# Editing a nanobody against a DnaA C-terminal domain protein

The target was the chromosomal replication initiator DnaA C-terminal domain-containing protein from Mesorhizobium sp. Pch-S.

Target: MEPHRFCPFEGAGMSFVTPASQIIAGARPIVIPRTEAQQIIADVAHEHGVTYAEVLSASRARKLVVARYDAMAAVYRAKPQLSLMQMGKMFRRDPKTVWHGLMRRGLK

Starting nanobody, numbered sequentially: QVQLQESGGGLVQAGGSLRLSCAVSGIDGSFRRAYWYRQAPGKQRELVAIILLRGTTFYADSAKGRFTISRDNTKNTVYLQMDNLKPEDTAVYYCNAEYGTDDYWGQGTQVTVSS

The predicted pose of the binder on its target:
């Protein structure tokens, strides 16, 4: 198994989603590890009391918008070589939205 | 009045080690994410390492395998253990820490690695 573990259910009763049929006879589902950028987003989401999925969602709830912009800033500070297009794909957002978030933080 | 104070820099021969410290004062509770940057003469400042609030770490390629960032939240201090130092590591090293909605810089500490 990969050294990193993606868990869709935080806290209690953790299980991986298993298809109705086994992926491989008797085998546990394969956990796909997060990239470094994805891990940053997950950790920032945790700092804000929200989930990774919520940060990437289309929701405009204030708490999520704040967390999302903070995650964009953290990713950019870690990987300033990323283009606005690459970050837009990562956050499921228009590159202009990424630019705006970074500008408000003083990073662009 | 958040303040960051770096210490632990100095002159060391290639292959040697140094441990940098960055003490964060003037805060209530703990700082969030922290960063080490460095700037060599005539070069742009570059990221060296990041430590997140939960302790997850990330490193620039130049630092992987040689440098270790860590934090002691009881002392509000960030560390950078630098091993197997090379002349190319010569730079002023700066810490940056996030507290609230802002980030704060230290004054820097000089690291000089002689060949």
């Amino acid at each position: 198994m990969e050294p990193h573990r993606f868990c869709p259910f935080e806290g209690a009763g953790m299980s991986f989603v298993t298809p109705a049929s086994q992926i491989i006879a008797g085998a546990r589902p394969i956990v796909i590890p997060r990239t470094e950028a994805q891990q940053i987003i997950a950790d920032v989401a945790h700092e804000h009391g929200v989930t990774y999925a919520e940060v990437l969602s289309a929701s405009r709830a204030r708490k999520l918008v704040v967390a999302r912009y903070d995650a964009m800033a953290a990713v950019y500070r870690a990987k300033p070589q990323l283009s606005l297009m690459q970050m837009g794909k990562m956050f499921r957002r228009d590159p202009k939205t990424v630019w705006h978030g970074l500008m408000r933080r003083g990073l662009k | 009045q958040v303040q960051l104070q770096e210490s632990g820099g100095g002159l060391v021969q290639a292959g040697g080690s140094l441990r940098l410290s960055c003490a964060v004062s003037g805060i209530d509770g703990s700082f969030r994410r922290a960063y080490w940057y460095r700037q060599a003469p005539g070069k742009q400042r570059e990221l060296v390492a990041i430590i997140l609030l939960r302790g997850t770490t990330f490193y620039a390629d130049s630092a992987k395998g040689r440098f270790t960032i860590s934090r002691d939240n009881t002392k509000n201090t960030v560390y950078l253990q630098m091993d197997n130092l090379k002349p190319e590591d010569t730079a002023v090293y700066y810490c940056n820490a996030e507290y609230g909605t802002d980030d704060y810089w230290g004054q820097g500490t000089q690291v000089t690695v002689s060949s």

Every structure and binding change described here was predicted by computer, and none was measured.

## Candidate 1: R to A at position 32, Y to R at 35

In the binder's CDR1, R32 formed salt bridges with target E47 and D70, and Y35 lay against target R77. Predicted binding was greatly reduced. No reliable pose emerged, perhaps because one edit removed charge pairing and the other brought two arginines together.

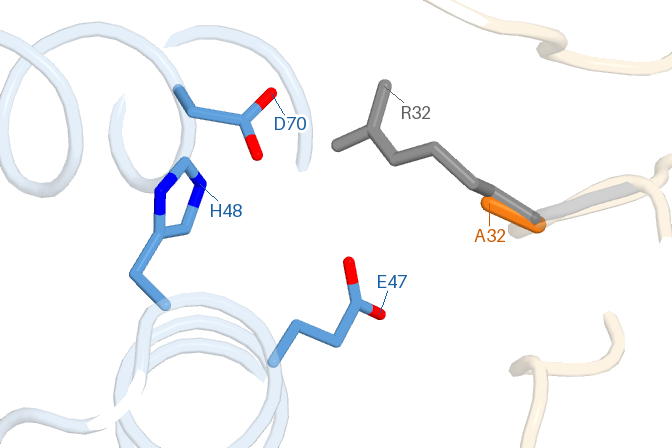
R to A at position 32, overlaid on the template pose, with the old side chain gray, the new orange, and target E47, H48 and D70 blue. The close-ups each come from a single predicted structure, whose polar contacts are dashed; only those that persist from model to model count as bonds in the text.

## Candidate 2: R to K at position 33, L to F at 52

Binder R33 bridged target E47 and D70 and touched A74, while binder L52 met target D43. The predicted loss was large. The nanobody could not be placed with confidence, leaving the cause open.

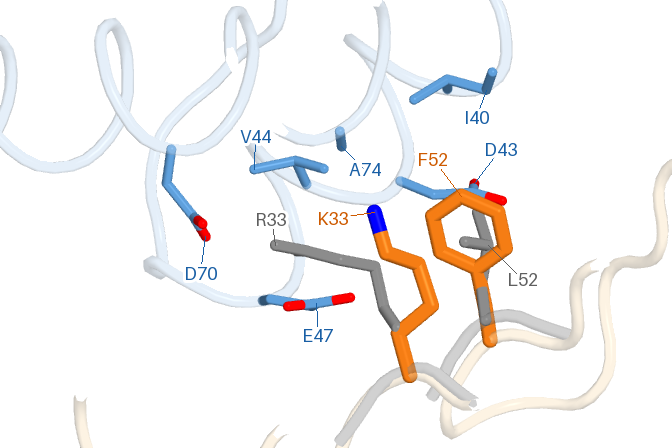
Both edits, overlaid on the template pose near target D43, E47 and D70.

## Candidate 3: R to Y at position 32, R to L at 33, E to Y at 98

Both binder arginines paired with target E47 and D70, and E98 in CDR3 with target R77 and R105. Predicted binding was far weaker. No dependable pose remained, plausibly because three complementary charges disappeared together.

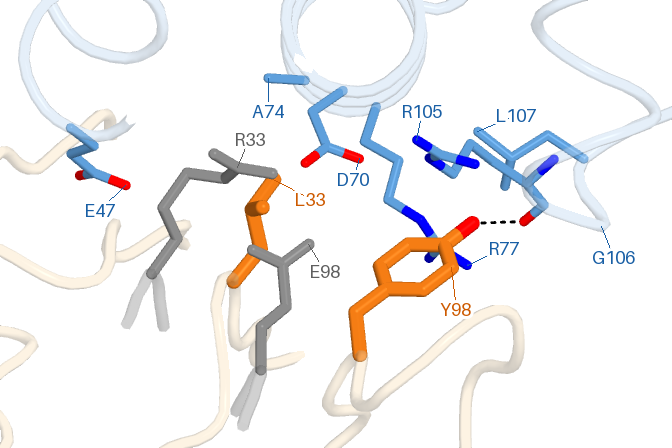
The edits at 33 and 98, with target E47, D70, R77 and R105.

## Candidate 4: L to Y at position 52, F to A at 58

In CDR2, L52 touched target D43, and F58 covered target E36, Q39 and I40. The pair was expected to hurt badly. Y52 added target I40, but A58 made only glancing contacts. The pose shifted, parting binder R32 from target D70 and binder Y35 from target R77. Losing the ring at 58 may have removed a support.

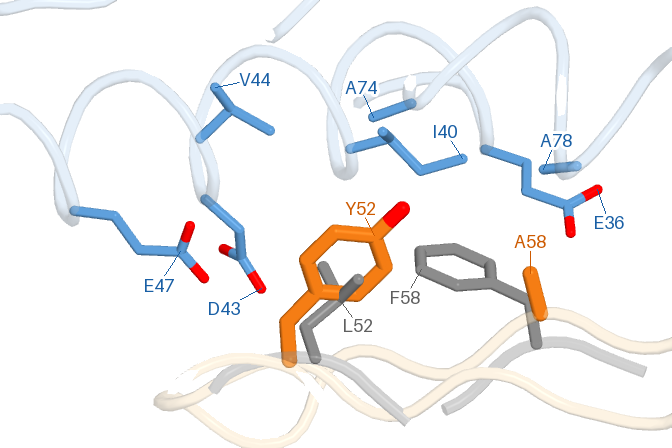
The edits at 52 and 58, with target E36, I40, D43 and A78.

## Candidate 5: R to I at position 33, F to Y at 58

Binder R33 paired with target E47 and D70, and F58 rested on target E36, Q39 and I40. Predicted binding was sharply reduced, and the pose became uncertain. Isoleucine's inability to pair with acids seemed the likelier cause.

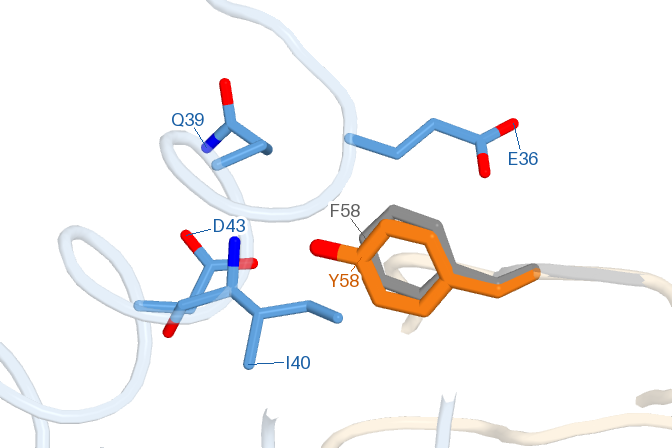
F to Y at position 58, overlaid on the template pose near target E36, Q39 and I40.

## Candidate 6: R to K at position 32, R to S at 54

Binder R32 bridged target E47 and D70, while R54 paired with target D43 and hydrogen-bonded to H46. Predicted binding improved, and this became the template. K32 kept only the target D70 bridge, and S54 hydrogen-bonded to target D43. These sparser contacts did not explain the gain.

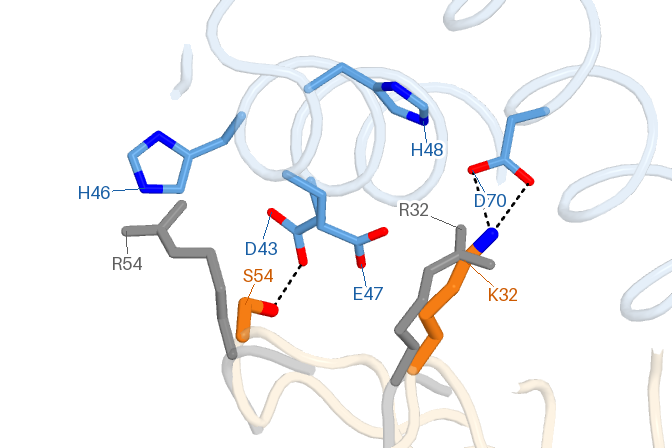
The edits at 32 and 54, with target D43, H46, E47 and D70.

## Candidate 7: G to S at position 29, T to N at 56, D to T at 102

Binder G29 had no stable contact, T56 hydrogen-bonded to target D43, and D102 grazed target R105. A predicted gain followed, and all three edits were kept. N56 retained the hydrogen bond and also pressed against target D43, possibly helping; contacts at the other two positions were unchanged.

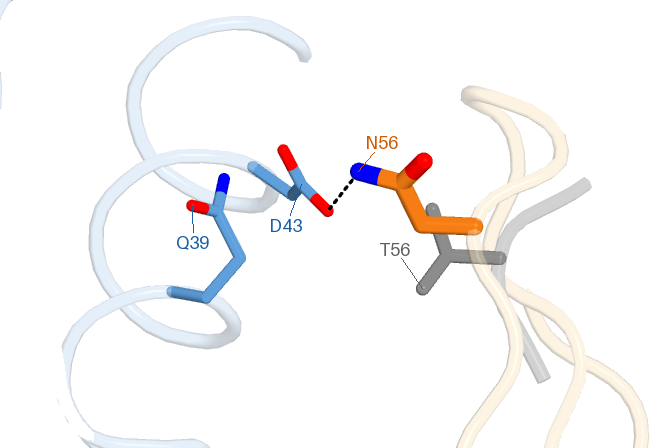
T to N at position 56, with target Q39 and D43.

## Candidate 8: T to H at position 57, E to V at 98, T to Q at 102

Binder E98 bridged target R77 and R105, T102 brushed that R105, and T57 had no lasting contact. Predicted binding was weaker. V98 scarcely reached target R77, H57 and Q102 made no steady contact, and K32 lost its bridge to target D70. The missing salt bridges probably mattered.

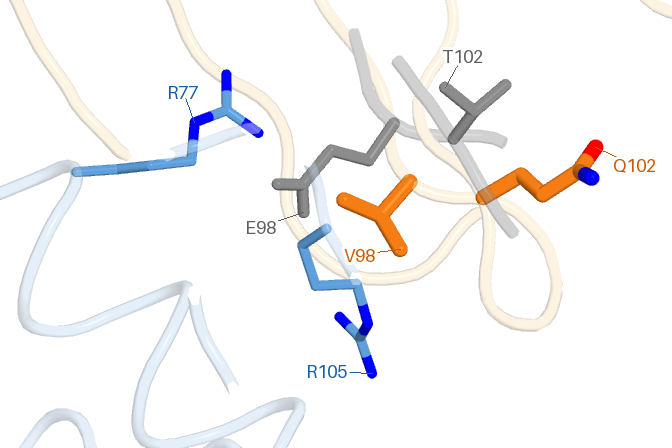
The edits at 98 and 102, with target R77 and R105.

## Candidate 9: R to A at position 33, Y to L at 35, F to N at 58

Binder R33 held target E47 and D70, Y35 met target R77, and F58 covered target I40 and its neighbours. The result was a large predicted loss, without a trustworthy pose. Removing a charge and two rings likely stripped away too much interface.

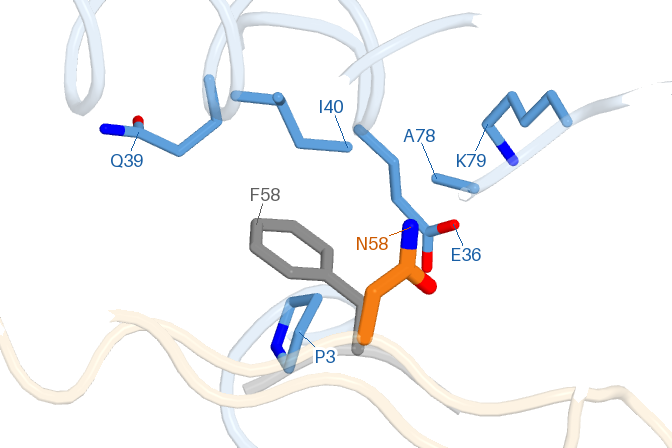
F to N at position 58, overlaid on the template pose near target E36, I40 and A78.

## Candidate 10: R to K at position 33, Y to M at 35, L to R at 52

Binder R33 bridged target E47 and D70, while Y35 and L52 touched target R77 and D43, respectively. Predicted binding was much weaker, and placement was unresolved. Lysine may not span two acids as arginine can, though that edit was never isolated.

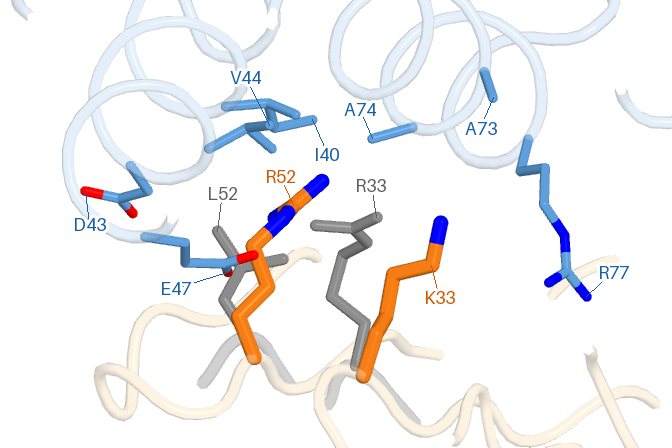
The edits at 33 and 52, overlaid on the template pose near target D43, E47 and A74.

## Candidate 11: Y to N at position 35, Y to H at 59

Binder Y35 leaned on target R77, whereas Y59 had no persistent contact. These edits were expected to hurt greatly. No convincing pose formed, perhaps because asparagine lacks the broad ring on which arginine can rest.

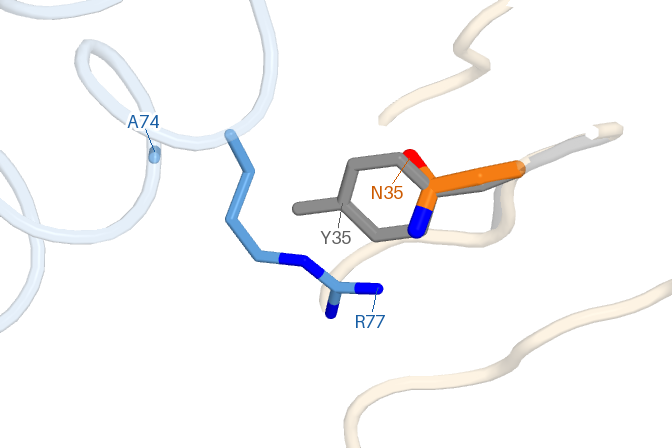
Y to N at position 35, overlaid on the template pose near target A74 and R77.

## Candidate 12: I to D at position 50, D to L at 103

Binder I50 sat against target A78, and D103 paired with target R77 and R105. Predicted binding was heavily reduced, with no reliable pose. Placing charge beside nonpolar alanine and removing it beside arginines could both have been costly.

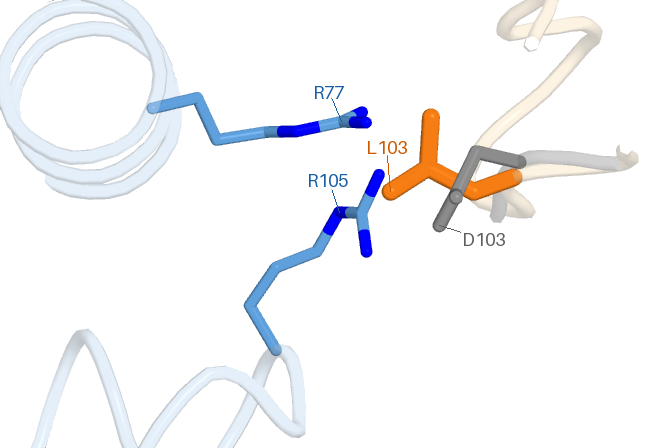
D to L at position 103, overlaid on the template pose near target R77 and R105.

## Candidate 13: L to Y at position 53, T to L at 57, Y to K at 59

Of these binder residues, only L53 consistently touched the target, at E47. The predicted loss was large. Y53 still met target E47 and the other two remained unengaged, so the contacts offered no explanation.

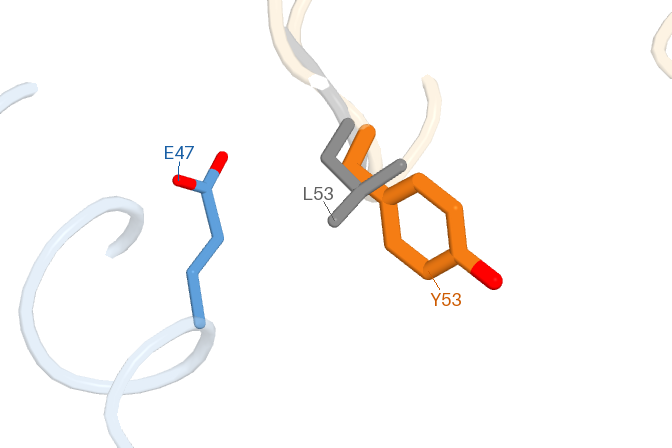
L to Y at position 53, with target E47.

## Candidate 14: L to F at position 52, F to Y at 58

Binder L52 touched target D43, and F58 lay across target E36, Q39 and I40. Predicted binding was stronger, making this the template. F52 added target I40, while Y58 traded target Q39 for A78, hydrogen-bonding to its backbone. These contacts may have outweighed K32's lost bridge to target D70. The two edits had appeared separately in candidates 2 and 5, suggesting that replacing R33 drove those losses, although the template differed.

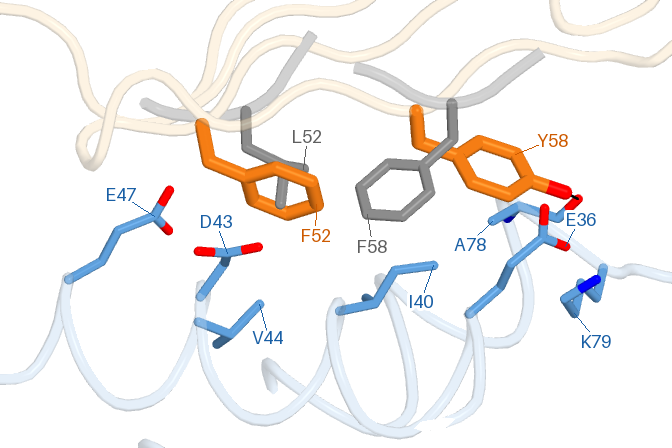
The edits at 52 and 58, with target E36, I40, D43 and A78.

## Candidate 15: Y to F at position 35, N to Y at 56, E to W at 98

Binder Y35 touched target R77, N56 hydrogen-bonded to target D43, and E98 bridged target R77 and R105. Predicted binding was far weaker. F35 kept its contact, Y56 lay on target Q39 and D43, and W98 met target D70. Aromatic bulk apparently could not replace the polar bonds.

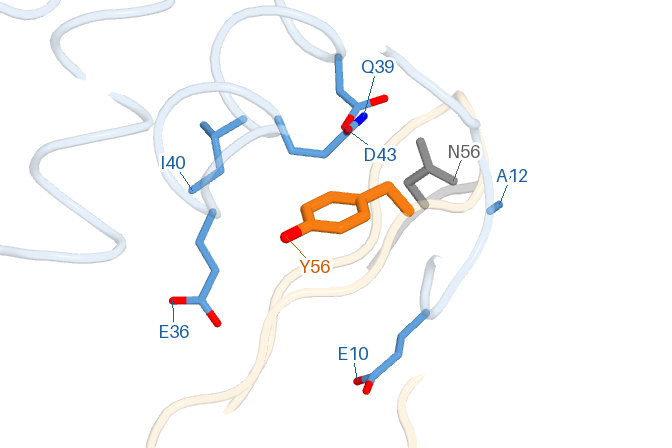
N to Y at position 56, with target Q39 and D43.

## Candidate 16: R to Y at position 33, L to R at 53

Binder R33 bridged target E47 and D70 but sat near the like-charged R105; binder L53 touched target E47, with a backbone hydrogen bond. A large predicted loss resulted. Y33 hydrogen-bonded to target H48 and D70, and R53 bridged target E47, but S54 lost its bond to target D43. Relocating the positive charge seemingly failed to replace R33.

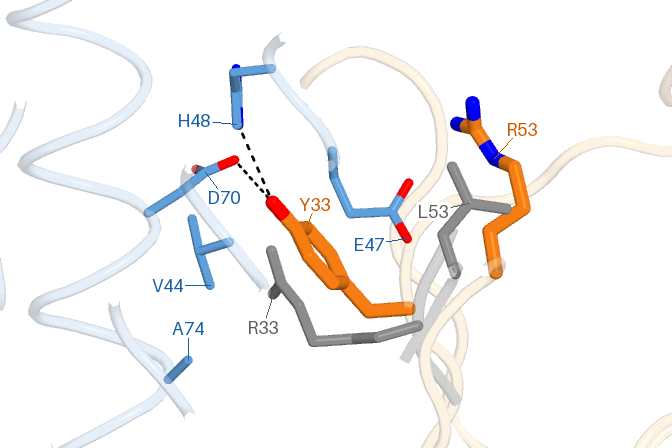
The edits at 33 and 53, with target V44, E47, H48 and D70.

## The final design and what the target favored

Candidate 14, carrying the edits from candidates 6 and 7, was best overall, with a confidently modelled interface and far stronger predicted binding than the start.

Final sequence: QVQLQESGGGLVQAGGSLRLSCAVSGIDSSFKRAYWYRQAPGKQRELVAIIFLSGNTYYADSAKGRFTISRDNTKNTVYLQMDNLKPEDTAVYYCNAEYGTTDYWGQGTQVTVSS

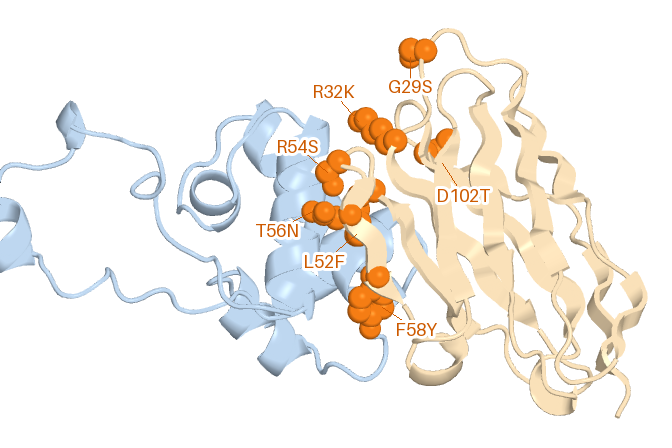
The final complex, with the target pale blue, the binder pale orange and changed side chains as orange spheres.

The predictions favored matching charges: arginine at binder position 33 for target E47 and D70, and acids at 98 and 103 near target R77 and R105. They also favored Y35 against target R77, nonpolar I50 against target A78, and aromatic F52 and Y58 around target I40. Small polar residues at 54 and 56 suited target D43, and lysine was accepted at 32.

Edits always came in groups, so individual roles remained inferences. Still, the predictions argued against replacing R33 or Y35, removing the ring at 58, or exchanging the acids at 98 and 103 for hydrophobic side chains.